Side-chain swaps in a minibinder for a Crp/Fnr family regulator

The target was a Crp/Fnr family transcriptional regulator from Pseudomonadota, possibly one domain of the full protein.

Target sequence: MGHGMSEQKAPSQNTVRAICALGLVKGVPPEVAAHVASLARVDVLPGGAGVFTQGAVAQRAYAVLVGAVRIRQIGSDGAQALMRMIAPGEMFGTVALFTEGYYPADAETAMPSHIASWSKADFMALTMHSPQIAINIIGMVGQRLANVQNRLREMATQSAEQRIAHALLMLVEQSGAVQAGACEICIPLRRRDVAELAGTTLYTASRQLAAWEKVGLLARSRQMLVVRDANKLRRIAQGGLL

The starting design was a three-helix minibinder of 72 residues: SKKKTPSDILIEMMRLVGKIVNDGSSLTDEELEEALESMEKLVKKLKKMLSGEPVNTDPFDSFLKNIETFVS

A model of the two together, with the target as the first chain:
């Protein structure tokens, strides 16, 4: 430690690279992406750390650079539901910032994570000075709405088996490291997390995951799930019988 | 000034998204239709403001389609 107050440090090259890979800055000139990175606060958090709390005044927009975040909402009956997992490269806490409202859910790290964030003032200024950033935000919000609508349709028409398959496939798409037809989900998932994402009971999700592990469709690598045959899981999600 | 900026329009658009997403189940069909019409107007205005920029505005059309689907 130095003898005086810490200086404000420029972000590391790895941090700048991670911020420049965000969808937020897709297609912007490199100097604009660097400016976005220069305005970021980056926090290194352990697993289980709170990022924001349901009901708190929304003052910052966030992105995951490394690790993962759980978005969990507490209903009026006190029941908790896992709404989403946020993977590296994805933003969260953005819509509430525009509405001058409150965060609608808790955000908590699922593992050791590097979280970038921007104040409301800085985030709004970025949209004023770069039309491409505004377009990127609209694209990200639009894609999230499409995903929510697809999930609502799935919930209305599909079995628990199909919904569990869809939840796993979505996680593969968000965070999968694909190798030779196998996809590692790089987020530690409890069976309860899968049950909550799929809108089913812990018992049902646990039985389904165990059955798929037994037949080699899924495997575990320490605390991570591996999907050994994503095409087969996709067929299950679509209601196909093997 | 009295003239809205692209950022002002984006803020209005995101407020409508929040209303639809967070309060949609408590809105009447008429209120949802009004929100959709307002969104269409805001997107049209923002596209016009950006028409001189070297940007791809296809995400606006996809966004409107996704909002329309979500409201229905």
């Amino acid at each position: 430690m130095g003898h005086g107050m810490s200086e404000q440090k420029a972000p590391s090259q790895n941090t700048v690279r991670a911020i420049c890979a965000l969808g937020l800055v897709k297609g912007v000139p490199p100097e604009v992406a660097a400016h976005v990175a220069s305005l970021a606060r980056v926090d290194v958090l352990p697993g289980g750390a709170g990022v924001f709390t349901q009901g708190a005044v929304a003052q910052r927009a966030y992105a995951v650079l490394v690790g993962a975040v759980r978005i969990r909402q507490i209903g009026s009956d006190g029941a908790q539901a896992l709404m989403r997992m946020i993977a590296p490269g994805e933003m969260f806490g953005t819509v509430a910032l525009f509405t001058e409202g409150y965060y609608p859910a808790d955000a908590e790290t699922a593992m050791p994570s590097h979280i970038a964030s921007w104040s409301k003032a800085d985030f709004m200024a970025l949209t004023m000075h770069s039309p491409q950033i505004a377009i990127n935000i609209i694209g990200m919000v639009g894609q999230r709405l499409a995903n929510v609508q697809n999930r609502l349709r799935e919930m209305a028409t599909q079995s628990a088996e199909q919904r569990i398959a869809h939840a796993l496939l979505m996680l593969v798409e968000q965070s999968g490291a694909v190798q030779a037809g196998a996809c590692e989900i790089c987020i530690p998932l409890r069976r309860r997390d899968v049950a909550e994402l799929a809108g089913t009971t812990l018992y049902t999700a646990s039985r389904q995951l165990a059955a798929w592990e037994k037949v080699g469709l899924l495997a575990r690598s320490r605390q991570m799930l591996v999907v050994r045959d994503a095409n087969k899981l996709r067929r299950i999600a679509q209601g196909g019988l093997l | 000034s009295k003239k809205k900026t692209p950022s002002d329009i984006l803020i209005e658009m995101m407020r409508l998204v929040g209303k639809i997403v967070n309060d949609g189940s408590s809105l009447t069909d008429e209120e949802l239709e009004e929100a959709l019409e307002s969104m269409e107007k805001l997107v049209k205005k923002l596209k016009k403001m950006l028409s001189g920029e070297p940007v791809n505005t296809d995400p606006f059309d996809s966004f409107l389609k996704n909002i329309e689907t979500f409201v229905s």

The site was largely helical, running along the target's Pro131 to Asn150 and taking in nearby Phe98, Thr127 and Met128. It mixed hydrophobic side chains, such as Ile135, Ile138 and Leu145, with polar ones, such as Gln132 and Gln149. All structures and binding outcomes here are computer predictions, not measurements. Each variant was compared with its parent, the best design up to that point.

The first variant swapped Phe63 to His in the binder's third helix, where the phenyl ring had rested against the target's Ile138 and Val141. The predicted loss was large. The model could not place this binder reliably, so its contacts are uncertain, but a polar imidazole probably suited that greasy surface poorly.

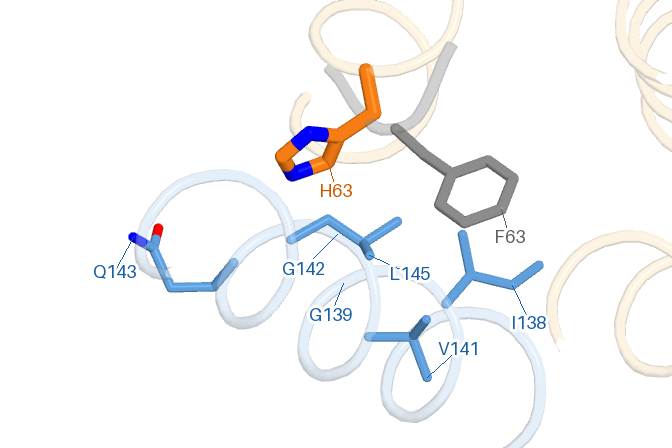
Phe63 to His, overlaid on the parent's pose near target Ile138, Val141 and Gly142, with the old side chain gray, the new one orange and target residues blue. Only one of the repeated predictions is pictured each time, with dashes for its possible hydrogen bonds; the text follows the consensus of the predictions, so the two can differ.

In the binder's first helix, Leu10 sat among the target's Phe98, Thr127, Ala134 and Ile138. Swapping Leu10 to Ala was predicted to be harmful. Alanine only grazed Ala134 and Ile138, suggesting that a methyl group left too much of this hollow empty.

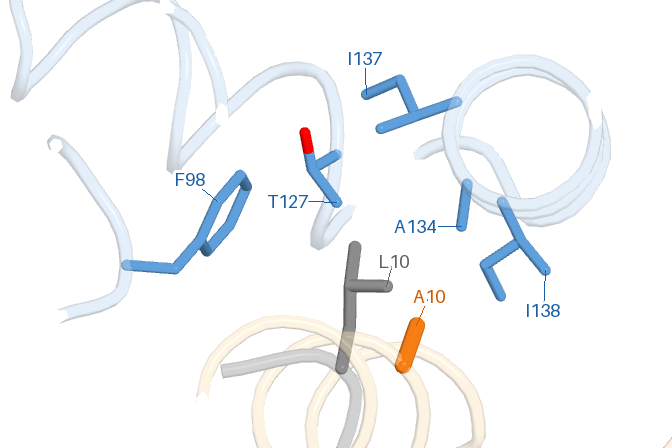
Leu10 to Ala, with target Phe98, Thr127, Ala134, Ile137 and Ile138.

Next came Thr69 to His, near the end of the third helix, where threonine had touched the target's Gln149. Predicted affinity was about the same. Histidine brushed Gln149 and Arg153, and this polar rim seemed to care little which of the two residues it met. The parent was kept.

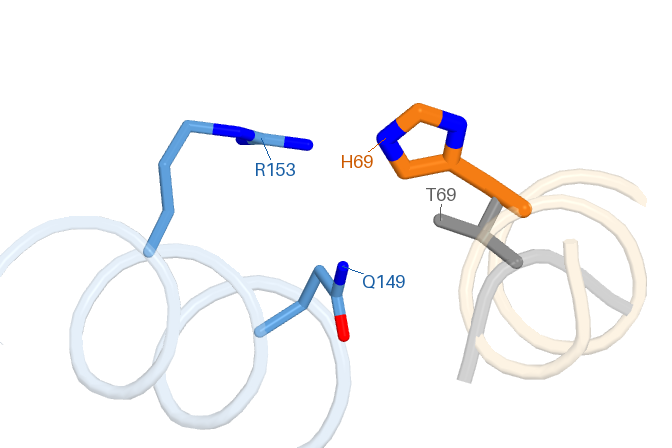
Thr69 to His beside target Gln149 and Arg153.

The binder's Ile11, in the first helix, lay against the target's Phe98 and Met124. With Ile11 to Asn, the variant was expected to be a weaker binder. Asparagine made only faint contact with either residue, and its amide was likely a poor substitute for hydrocarbon beside these nonpolar neighbors.

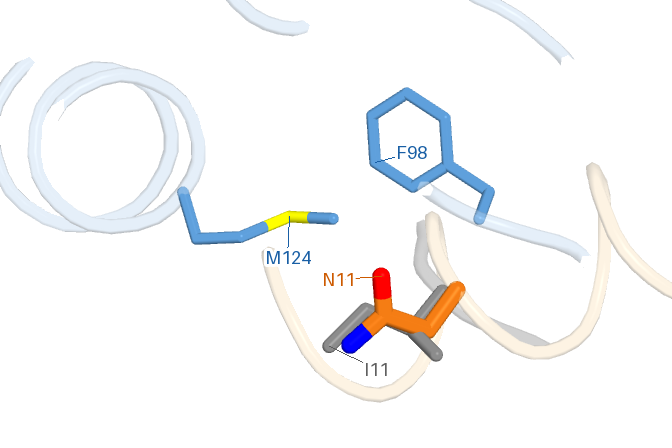
Ile11 to Asn beside target Phe98 and Met124.

Val55 to Gln altered the loop between the binder's second and third helices, where valine had leaned on the target's Ile135. This was computed to be unfavorable. No dependable pose emerged, so it is only an inference that the longer, polar glutamine spoiled a small hydrophobic contact.

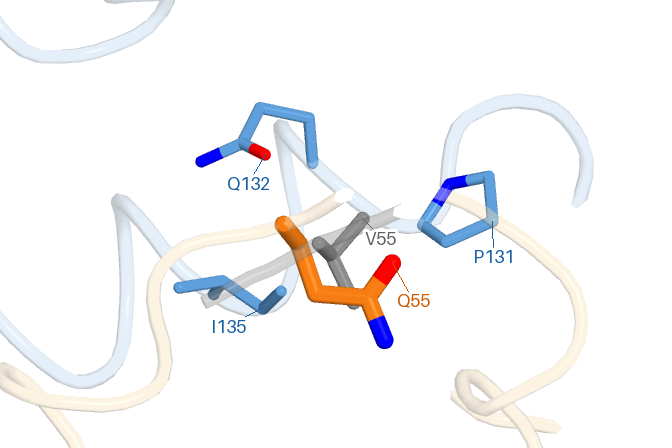
Val55 to Gln near target Pro131, Gln132 and Ile135.

In the binder's second helix, Leu46 only skimmed the target's Ile138. Swapping Leu46 to Met gave a predicted gain, and this variant became the parent. Methionine had no persistent contact with the target, so the contacts do not explain the result. Its flexible chain may have fitted better between the binder's own helices.

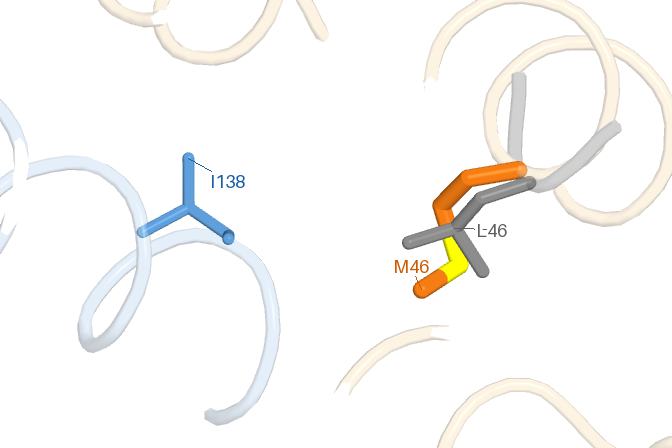
Leu46 to Met, with target Ile138.

The next variant combined Val21 to Leu in the first helix with Met39 to Phe in the second. Valine had just reached the target's Leu145, while methionine had no regular target contact. Predicted affinity was much higher, and both swaps were carried forward. Leu21 settled against the target's Val95, Arg144 and Leu145, whereas Phe39 still made no lasting contact. Elsewhere, the binder's Met14 and Met46 met target Ile138, and the backbone of binder Asn56 hydrogen-bonded to target Gln132. Leucine's longer reach is a plausible explanation, but Phe39 could have helped from within the binder, and neither swap was tested alone.

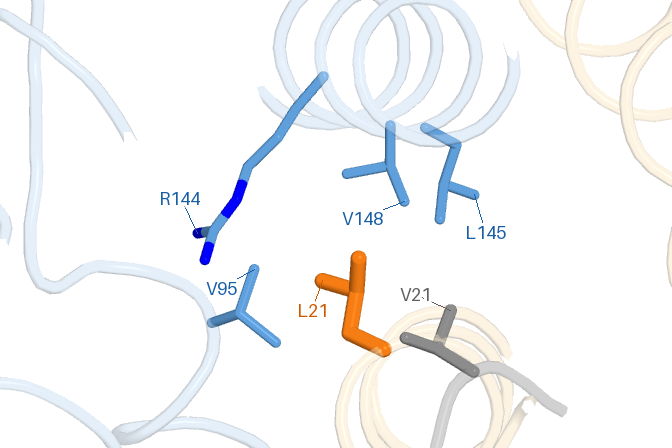
Val21 to Leu, with target Val95, Arg144, Leu145 and Val148.

Ser26 to Lys, at the end of the first helix, was paired with Asp29 to Glu, at the start of the second. Neither original residue had sustained contact with the target. The pair was predicted to be harmless but no improvement, and the parent stayed. Both new side chains also remained clear of the target, which probably explains why the added charge and length mattered little.

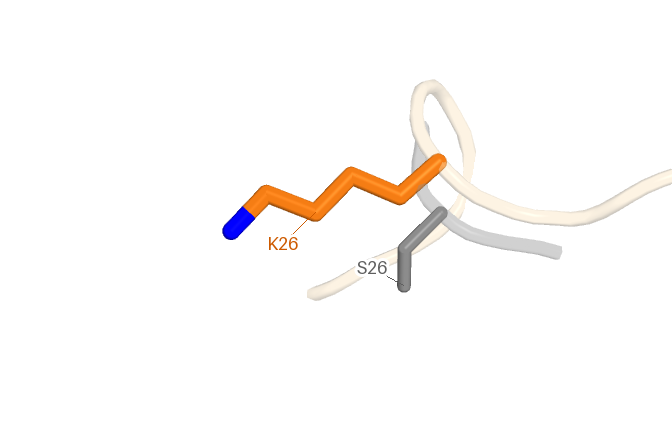
Ser26 to Lys, with no target residue close enough to show.

Asp29 to Glu was then tried alone, at the same position off the interface. Again, predicted affinity hardly moved, and the swap was not retained. Glutamate kept the negative charge and found no target partner, as might be expected of a conservative change away from the site.

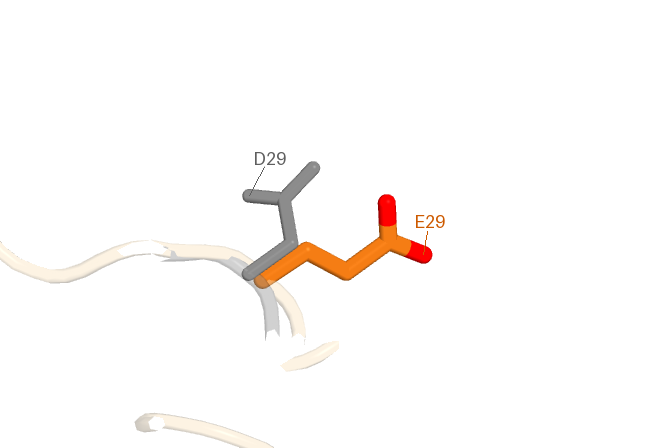
Asp29 to Glu, with no target residue within drawing range.

Another variant joined Arg15 to Val in the first helix with Asn66 to Phe in the third. In the parent, arginine lightly touched the target's Phe98, Thr99 and Glu100. Asparagine lay against target Gly142 and Ala146 and hydrogen-bonded to the Gly142 backbone. Together the swaps were computed to be strongly unfavorable. Phe66 met Ala146 and Gln149 but lost Gly142 and the hydrogen bond, while Val15 only grazed Phe98 and Thr99. A bulky ring may fit badly where a small amide approached the target's backbone, and removing a positive charge near Glu100 may also have hurt. The two effects cannot be separated.

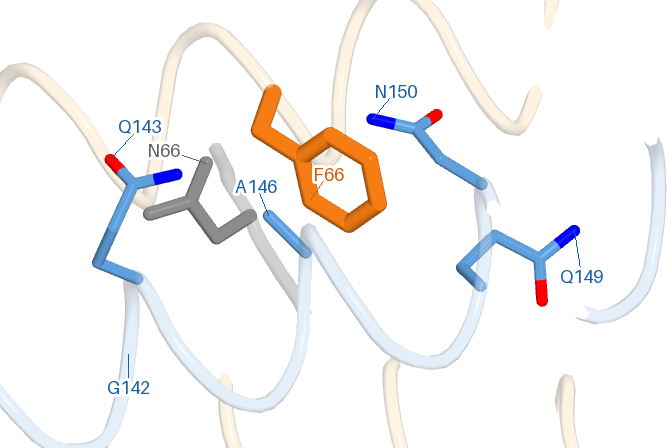
Asn66 to Phe, with target Gly142, Gln143, Ala146, Gln149 and Asn150.

Ile11 to Phe revisited a first-helix residue that, in this parent, rested on the target's Phe98. There was no clear predicted gain or loss, so isoleucine stayed. The ring contacted both Phe98 and Met124, while the binder's Met14 lost target Ile138. Taken with the asparagine variant, this suggests that the position needed hydrophobic character but gained little from extra size.

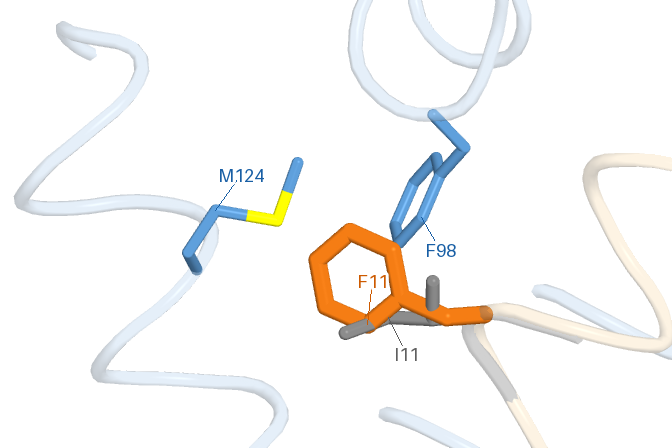
Ile11 to Phe beside target Phe98 and Met124.

Ile67 to Pro replaced a third-helix side chain that had pressed against the target's Leu145. Predicted affinity was lower. Proline made no stable target contact, and the pose shifted, bringing the second helix's Leu36 and Phe39 onto the target while the binder's Phe63 left target Ile138. Proline lacks the backbone NH needed for helical hydrogen bonding, so it may have distorted the helix as well as removing a hydrophobic contact.

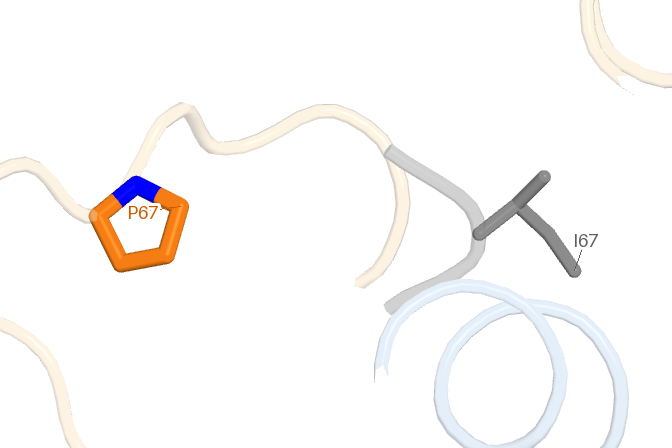
Ile67 to Pro, with the old binder overlaid on the new pose and no target residue near enough to show.

Farther along that helix, the binder's Phe70 covered the target's Leu145 and Gln149. Swapping Phe70 to His brought a predicted loss. Histidine did not hold on to the target, and binder residues Phe63 and Asn66 also lost contacts, while Leu32 and Leu36 gained some. A nonpolar ring apparently seated this end of the helix better than a smaller, polar one.

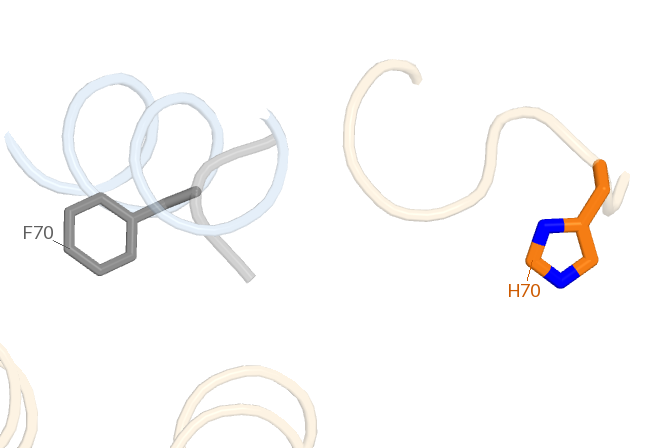
Phe70 to His, with the old binder overlaid on the new pose and no target residue close enough to draw.

Leu10 to Phe returned to the first-helix position facing the target's Phe98, Thr127, Ala134 and Ile138. This swap was predicted to be helpful, and the variant became the parent. Phenylalanine kept those neighbors and also reached Ile137. Nearby, the binder's Met14 picked up target Val95, although both it and Met46 lost Ile138. Alongside the alanine result, this suggests a hollow that rewarded fuller hydrophobic filling.

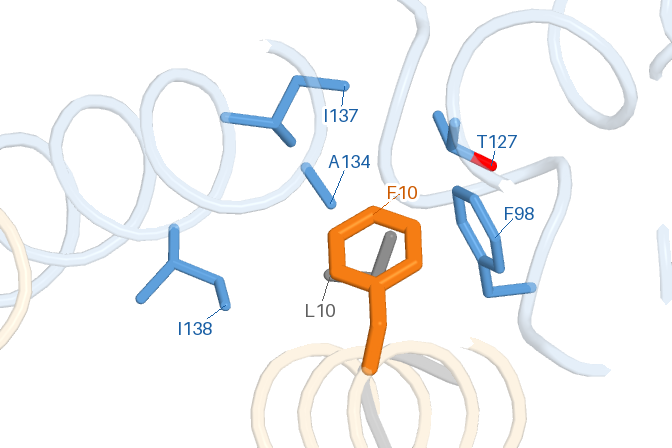
Leu10 to Phe, with target Phe98, Thr127, Ala134, Ile137 and Ile138.

Ser7 to His changed the start of the first helix, where serine touched the target's Met128. The variant was expected to bind about as well as its parent, which was kept. Histidine retained Met128 and added packing and a hydrogen bond with Thr127, but the backbone of binder Phe70 lost a hydrogen bond to target Gln149. The changes may have offset each other, or a bond at this edge may have been worth little.

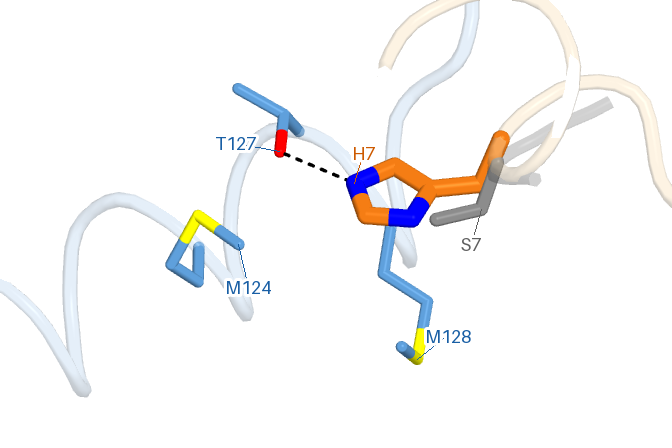
Ser7 to His near target Met124, Thr127 and Met128.

The best design overall carried Leu10 to Phe, Val21 to Leu, Met39 to Phe and Leu46 to Met. It was expected to be a much stronger binder than the starting design, and its interface was modelled with confidence.

Final sequence: SKKKTPSDIFIEMMRLVGKILNDGSSLTDEELEEALESFEKLVKKMKKMLSGEPVNTDPFDSFLKNIETFVS

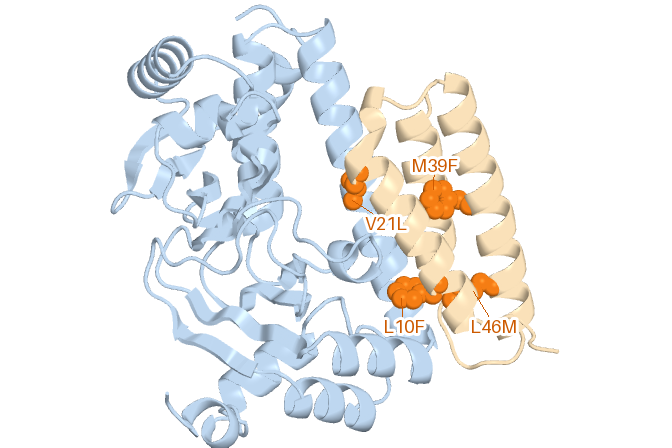
The final complex, with the target pale blue, the binder pale orange and the side chains that differ from the start as orange spheres.

For this target, the predictions favor broad hydrophobic coverage by the binder's first and third helices. They favor a large nonpolar side chain at binder position 10, with Phe the best tried, in the hollow between target Phe98 and Ile138. Position 11 can be Ile or Phe against target Phe98. Val55 suits target Ile135, Phe63 suits Ile138, and Ile67 and Phe70 suit Leu145. Leu21 also covers Leu145, though it was favored only together with Phe39, and the predicted benefit of Met46 remains unexplained. Binder positions 7, 26, 29 and 69 tolerated the polar swaps tried.

The predictions argue against shrinking position 10, putting polar side chains at 11, 55, 63 or 70, and placing proline at 67. They also favor keeping Arg15 and the compact Asn66, at least over their joint replacement by Val and Phe.